# Side-chain changes in a nanobody against an ABM domain-containing protein

The target was an ABM domain-containing protein from Pseudomonadota.

Target sequence: MFVLLVELQADQGRSEELESLLRSLVALAEHEPGTLFYAVQRPQVETDTFVLYEYYEDKAAWETHMNSEPVQNKIKCFESLLKVSPKIIFHDVVSATAISNGPRT

Starting nanobody, numbered sequentially along the chain: QVQLVEYGGGSVQAGGYLRLSCVASGSISIILFMGWYRQAPGKERELVASILRKGNAEYADSVKGRFTISRDNAKNTVYLQMNSLKPEDTAVYYCAAGMLSPTVPDYWGQGTQVTVSS

Modelled complex:
């Protein structure tokens, strides 16, 4: 399992646009065979920050996601929407419950 | 693929200044950020500054107020203006770029030496 946490900060006044873009990435991820879990959330205190949890079968599945043309086209939009560069932290899984079949089978 | 070439390294006295440049070529449309990193002998490589295409920049605390990162999108070039240089700024400086985050750059330059004499 290949896991990462992503933090994105929307530029001033761009939070709705960033959210819309991230919702479209969730929609793409829903149909990707090697993507086990892809969640977009916000801190409960209103901010321009979004946090993504991304779980993939392995690194190759993450690379397939990142290199796909639909995902690349969405990621290009980050430049205009973000206040700062994304923060990404890769994790080793220490323990987890089983991930049942997601949006696809 | 993206190629990065650094220019402008050299030796200066403490209190002096240098300007580094990094020229990007290749598939540059996929690049989200460009940045400068440095590695002193026996130390880990550290982020110095990073910049988005639209000009938003971030700095390491150790260089805030002394260094300025900027870019010329027409020339696909990123600059690091280093003012008030100190001997502890002595390092090999690397340009990097990526599609994701400055914590995980995808492309690196060869590096350029900066030496600051006391």

All structures and outcomes here were computed, and none was measured in an experiment.

## 1. K54I and L100N

With K54I in CDR2 and L100N in CDR3, the design ranked worse than its parent, the starting nanobody. Binder K54 had formed a salt bridge with target D11 and hydrogen bonds to the backbone of S80 and L82, while binder L100 had rested against target W62, M66 and I88. Isoleucine cannot make those polar bonds, and asparagine is a poor match for a hydrophobic patch. The variant could not be placed reliably, and either change may have been responsible.

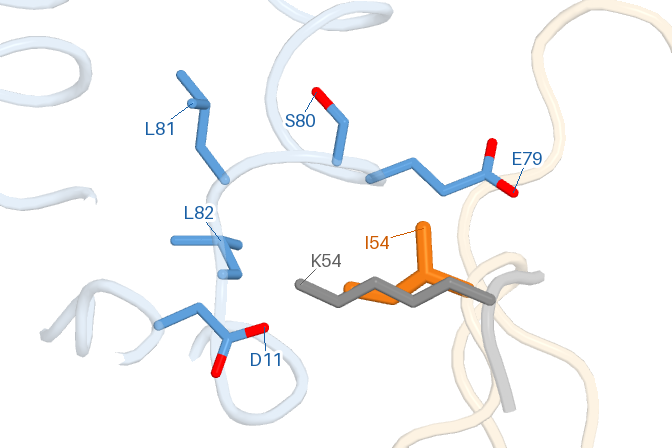
K54I laid onto the parent's pose near D11, S80 and L82, with the old side chain gray, the new one orange and target residues blue. Only one of the repeated predictions is pictured each time, with dashes for its possible hydrogen bonds; the discussion ignores those that don't recur across predictions.

## 2. L52V

The modelled interface deteriorated with L52V. This CDR2 leucine had lain against the target's loop at L82, V84 and S85. Valine is shorter and branches closer to the backbone, so it may have fitted the loop less well, though no dependable pose emerged to confirm that.

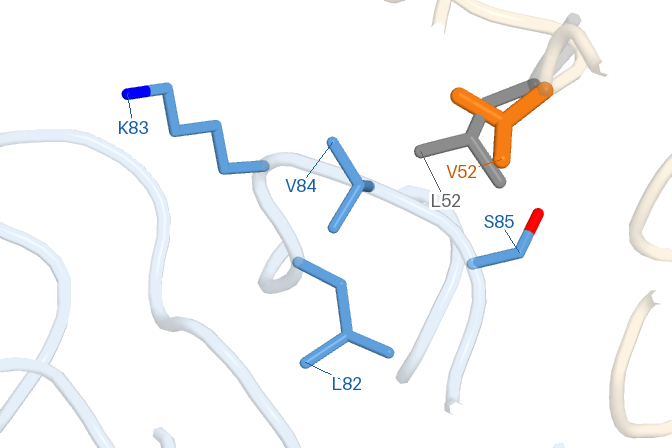
L52V beside target L82, V84 and S85.

## 3. S101M

S101M, in CDR3, was predicted to be harmful. The serine had hydrogen-bonded to the backbone of target P86 and sat against I88. Methionine is larger and has no hydroxyl, which probably suited this close approach poorly. Its own contacts remained uncertain.

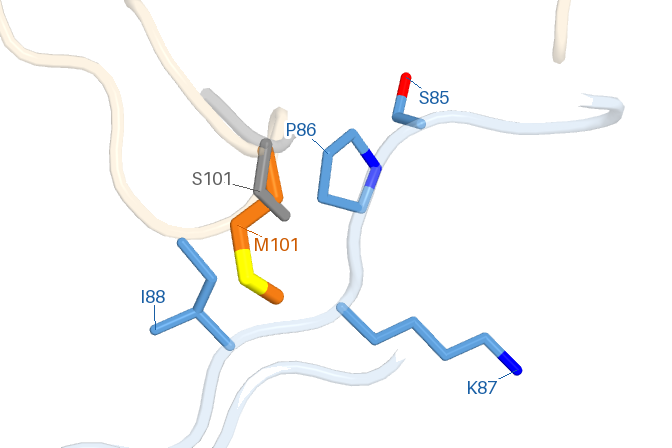
S101M near target P86, K87 and I88.

## 4. N56I and P102H

Combining N56I in CDR2 with P102H in CDR3 gave a predicted loss. Binder N56 had touched target K83 and hydrogen-bonded to its backbone, and binder P102 had leaned on target S85. One change removed a polar amide and the other a ring that stiffens the loop. No convincing pose resulted, and their effects could not be separated.

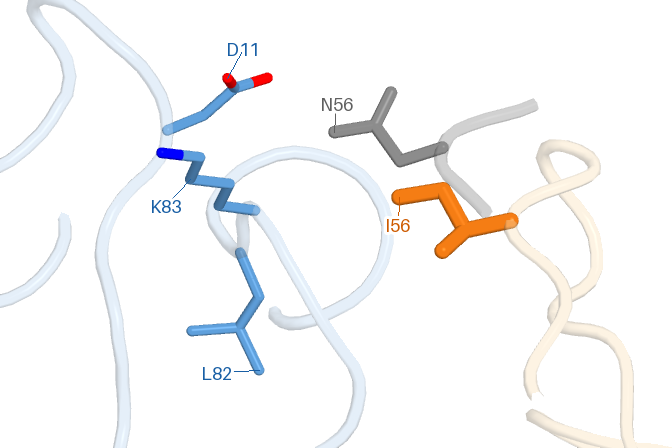
N56I near target D11, L82 and K83.

## 5. K54Y

K54Y was computed to be unfavorable, and the binder's position became uncertain. Tyrosine can donate a hydrogen bond, but it lacks the positive charge that had paired lysine with target D11. Losing that charge is a plausible explanation, and one that would also apply to isoleucine in trial 1.

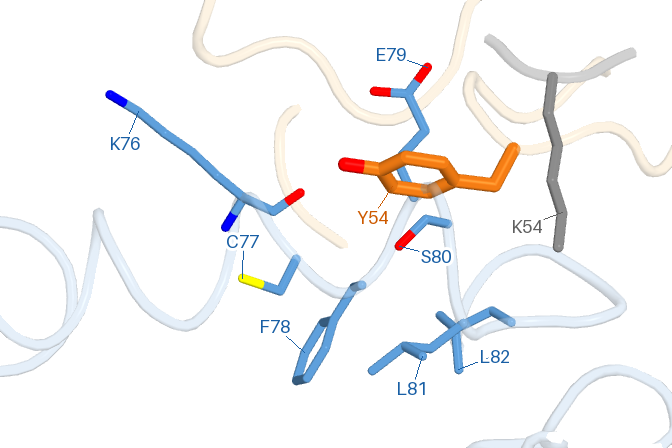
K54Y laid onto the parent's pose near target E79, S80 and L82.

## 6. F33S and S101L

The variant carrying F33S and S101L ranked worse. Binder F33, in CDR1, had only grazed target S85, although a large aromatic residue may also support the binder's own loops. Leucine at 101, like methionine, gave up the hydroxyl that could bond to the backbone of target P86. With no trustworthy pose, the loss could not be assigned to either change.

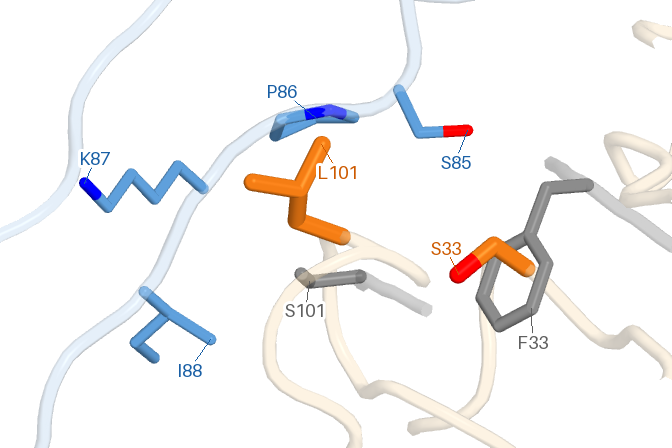
S101L and F33S, with target S85, P86, K87 and I88.

## 7. R53G

R53G was predicted to be harmless but brought no gain, so the parent was retained. The CDR2 arginine had packed against E79 on a target helix and formed a salt bridge with it, whereas glycine scarcely reached it. Meanwhile, binder N56 gained a hydrogen bond to the backbone of target L82. That bond may have compensated, or the salt bridge may have been worth little, as is common for exposed ion pairs.

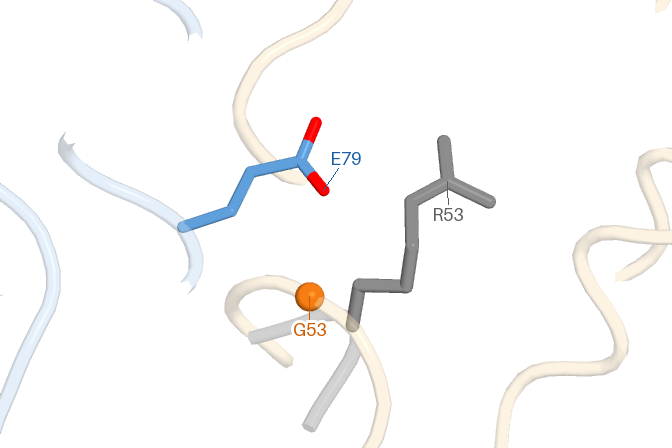
R53G beside target E79.

## 8. L32W

A predicted loss followed L32W in CDR1. Leucine had nestled against target F78, E79 and P86, where a helix lies alongside a loop. Tryptophan is also hydrophobic, but its rigid rings may have been too large for that space. The model settled on no clear arrangement.

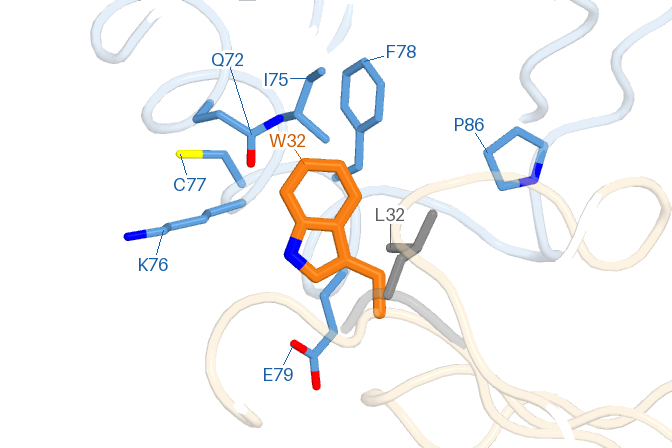
L32W laid onto the parent's pose near target F78, E79 and P86.

## 9. L32W and N56D

L32W together with N56D also ranked below the parent, again without a reliable pose. Aspartate lacks the amide NH₂ with which binder N56 could donate a hydrogen bond to the backbone of target K83. Since L32W had been unfavorable alone, however, this trial said little about position 56.

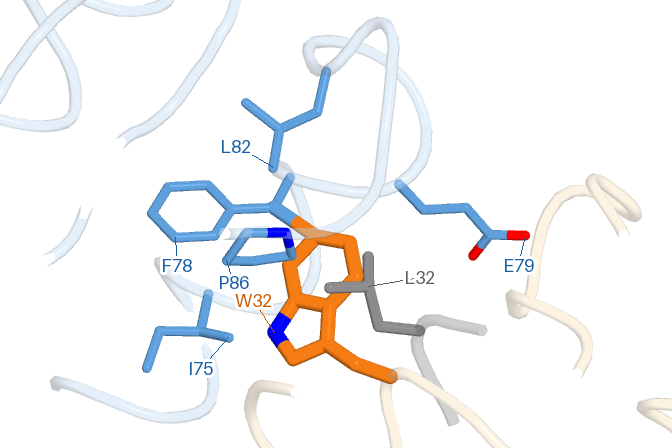
L32W with target F78, E79, L82 and P86.

## 10. L32R

With L32R, the modelled interface deteriorated. Arginine might in principle have paired with target E79, but no credible pose showed such a bond. Taken with tryptophan, it suggested that the space by target F78 and P86 suited a moderately sized hydrophobic side chain.

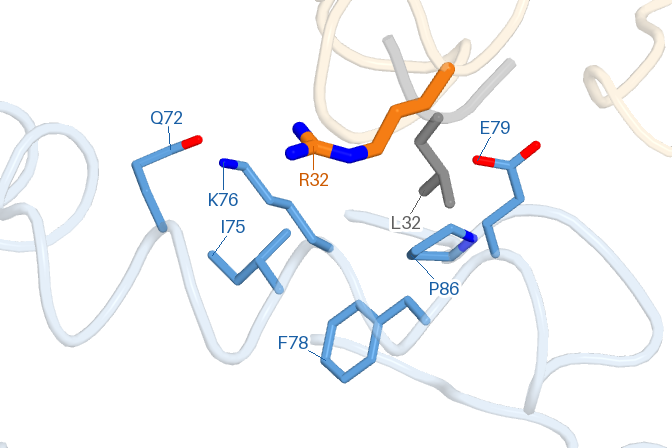
L32R near target F78, E79 and P86.

## 11. S101W

S101W was computed to be unfavorable and left the docking unresolved. It put the largest side chain where serine had tucked in by target P86 and I88. Crowding and the loss of the hydroxyl were both likely causes, as with methionine.

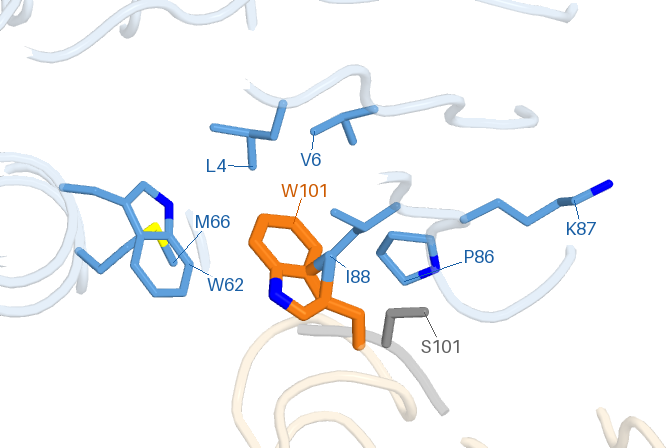
S101W among target W62, M66, P86 and I88.

## 12. T103D

The modelled interface improved with T103D, and this variant became the parent. The CDR3 threonine had hydrogen-bonded to the backbone of I88, on a target strand. Aspartate kept that bond and also packed against I88, although contacts elsewhere faded between binder K54 and target S80, and between binder L100 and target W62. A snugger fit along the strand may explain the gain. Nearby target K87 could also favor a negative charge, but no salt bridge with D103 appeared.

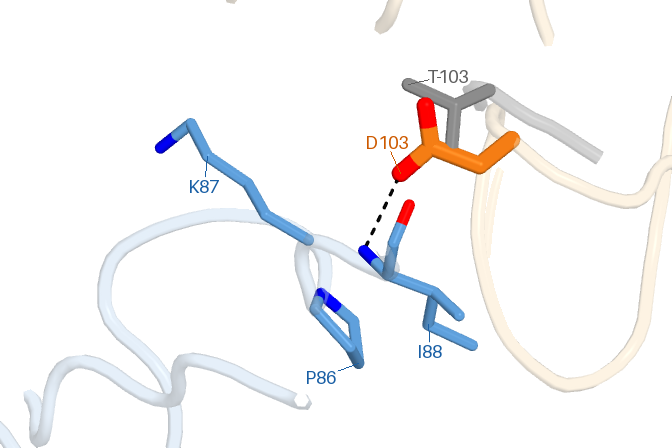
T103D beside target P86, K87 and I88.

## 13. S101Q

S101Q ranked far worse than the new parent, in which serine had bonded to the backbone of target P86 and touched both P86 and I88. Glutamine can form hydrogen bonds too, yet the variant found no well-defined position. Polarity alone was apparently not enough. Every replacement tried here was larger than serine, which pointed to limited room.

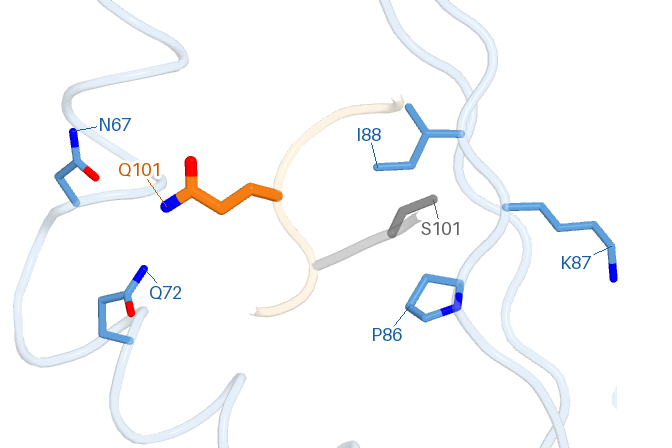
S101Q laid onto the parent's pose near target P86, K87 and I88.

## 14. I30S and L100F

I30S and L100F together produced a predicted gain, and both were carried forward. Position 30, in CDR1, had no persistent contact with the target before or after. At 100, leucine had touched target M66 and I88, and phenylalanine kept these while extending to V6, I75, F78 and P86. Fuller occupation of this hydrophobic pocket between helices and strands was a plausible cause, but neither change was tried alone.

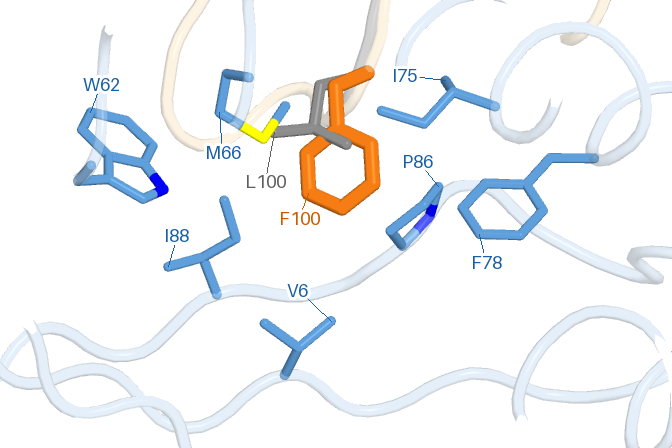
L100F among target V6, M66, I75, F78, P86 and I88.

## 15. L52F

L52F brought a large predicted loss. In the parent, leucine had contacted target V84 and S85. Phenylalanine reached E79, L82 and K83 as well, while binder N56 stopped packing against K83. Touching more of the target did not help, perhaps because the ring crowded CDR2 against the loop. With valine also ranking worse, this site seemed to favor leucine's size and shape.

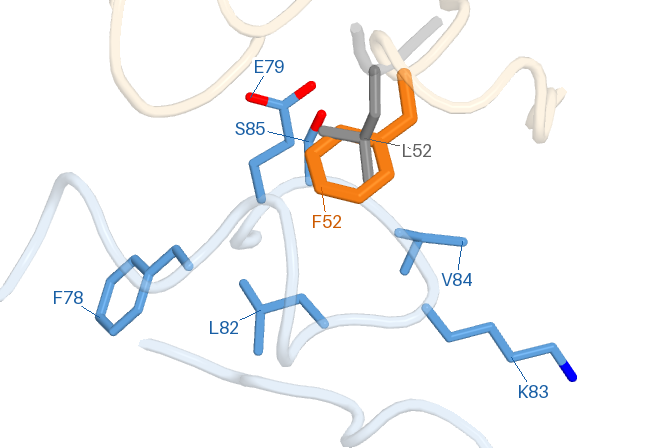
L52F against target E79, L82, K83, V84 and S85.

## 16. D103E

Lengthening the side chain with D103E was predicted to be harmful. Glutamate retained both the packing and the backbone hydrogen bond at target I88, so the contacts did not explain the result. Because the charge was the same, aspartate's advantage may have come from its shorter reach or lower flexibility.

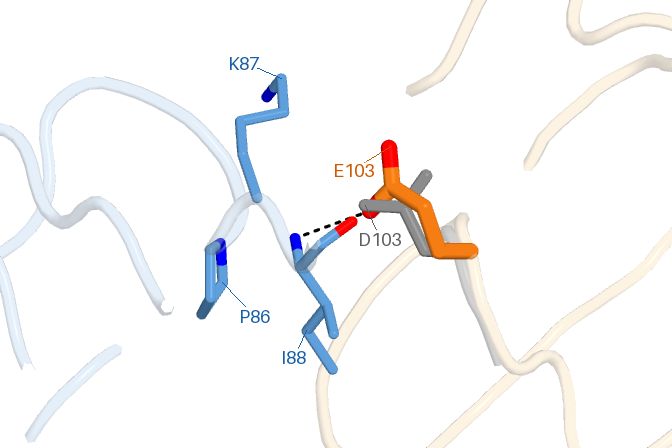
D103E beside target P86, K87 and I88.

## 17. S50R and F100W

The modelled interface deteriorated sharply with S50R and F100W. Binder S50, in CDR2, had just brushed target S85, while F100 had occupied the hydrophobic pocket. Arginine may have been too long for the first site, or tryptophan too broad for the second. The pose was too uncertain to tell.

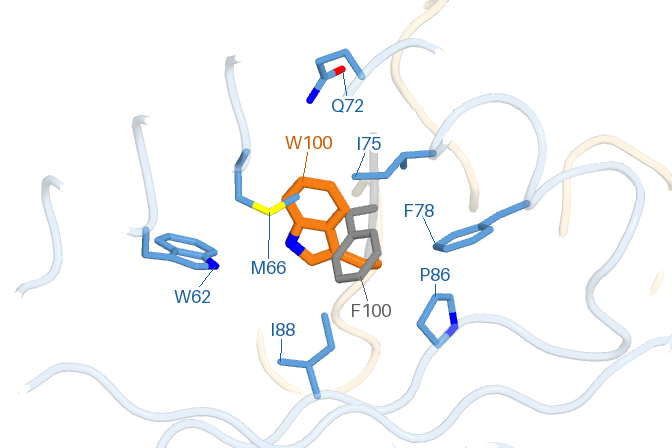
F100W among target W62, M66, I75, F78 and I88.

## 18. M99R

M99R was computed to be favorable and was kept in the next parent. The CDR3 methionine had made only glancing contact with target Q72 and I75. Arginine packed against M66 and hydrogen-bonded to its backbone and to N67, and binder V104 gained contact with target I88. A long side chain tipped with hydrogen-bond donors seemed well suited to this helical rim of the pocket.

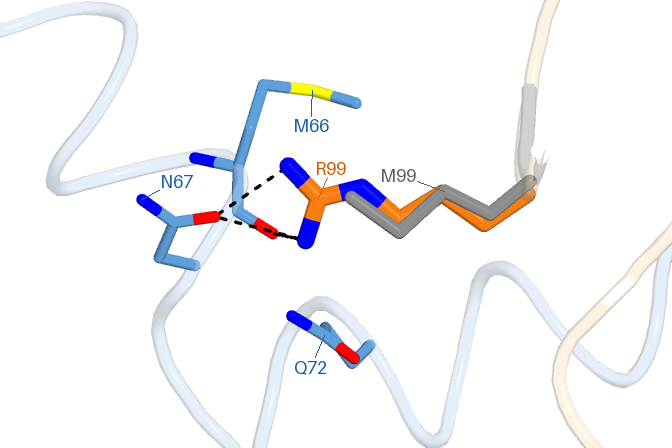
M99R near target M66, N67 and Q72.

## 19. R99Y

R99Y ranked worse than the parent. Tyrosine lost the bonds to target M66 and N67 and merely skimmed Q72 and I75, much as methionine had. This supported the inference that arginine's reach and hydrogen bonding mattered more than bulk.

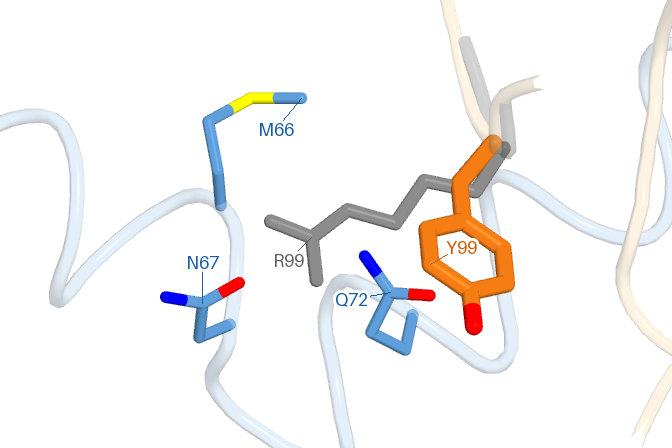
R99Y near target M66, N67 and Q72.

## The final design

The best design came from trial 18 and carried I30S, M99R, L100F and T103D. It ranked far better than the start, with moderate confidence in its predicted interface.

Final sequence: QVQLVEYGGGSVQAGGYLRLSCVASGSISSILFMGWYRQAPGKERELVASILRKGNAEYADSVKGRFTISRDNAKNTVYLQMNSLKPEDTAVYYCAAGRFSPDVPDYWGQGTQVTVSS

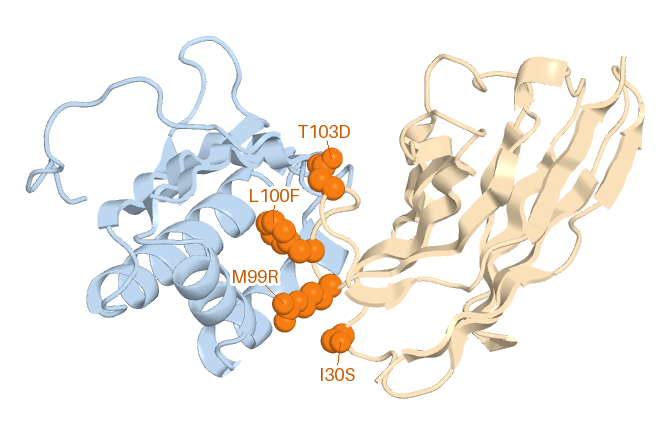
The whole final complex, with the target pale blue, the binder pale orange and side chains that differ from the start as orange spheres.

## What this target wants from a binder

In CDR3, the predictions favored arginine at 99 to bond with target M66 and N67, a small serine at 101 against P86, and aspartate at 103 along I88. Phenylalanine at 100 occupied the hydrophobic pocket, though its predicted benefit was seen only together with I30S.

In the other loops, they favored keeping leucine at 32 against target F78 and P86, leucine at 52 against V84 and S85, and lysine at 54 opposite D11. Binder N56 bonded to the backbone of target K83, and in the final model binder E58 formed a salt bridge with target K87, but neither was tested alone. Binder R53 appeared dispensable.

The predictions argued against larger side chains at 32 and 101, valine or phenylalanine at 52, losing the charge at 54, tyrosine at 99 and glutamate at 103. Overall, they favored side chains sized to their sites and hydrogen bonds to the target's exposed backbone.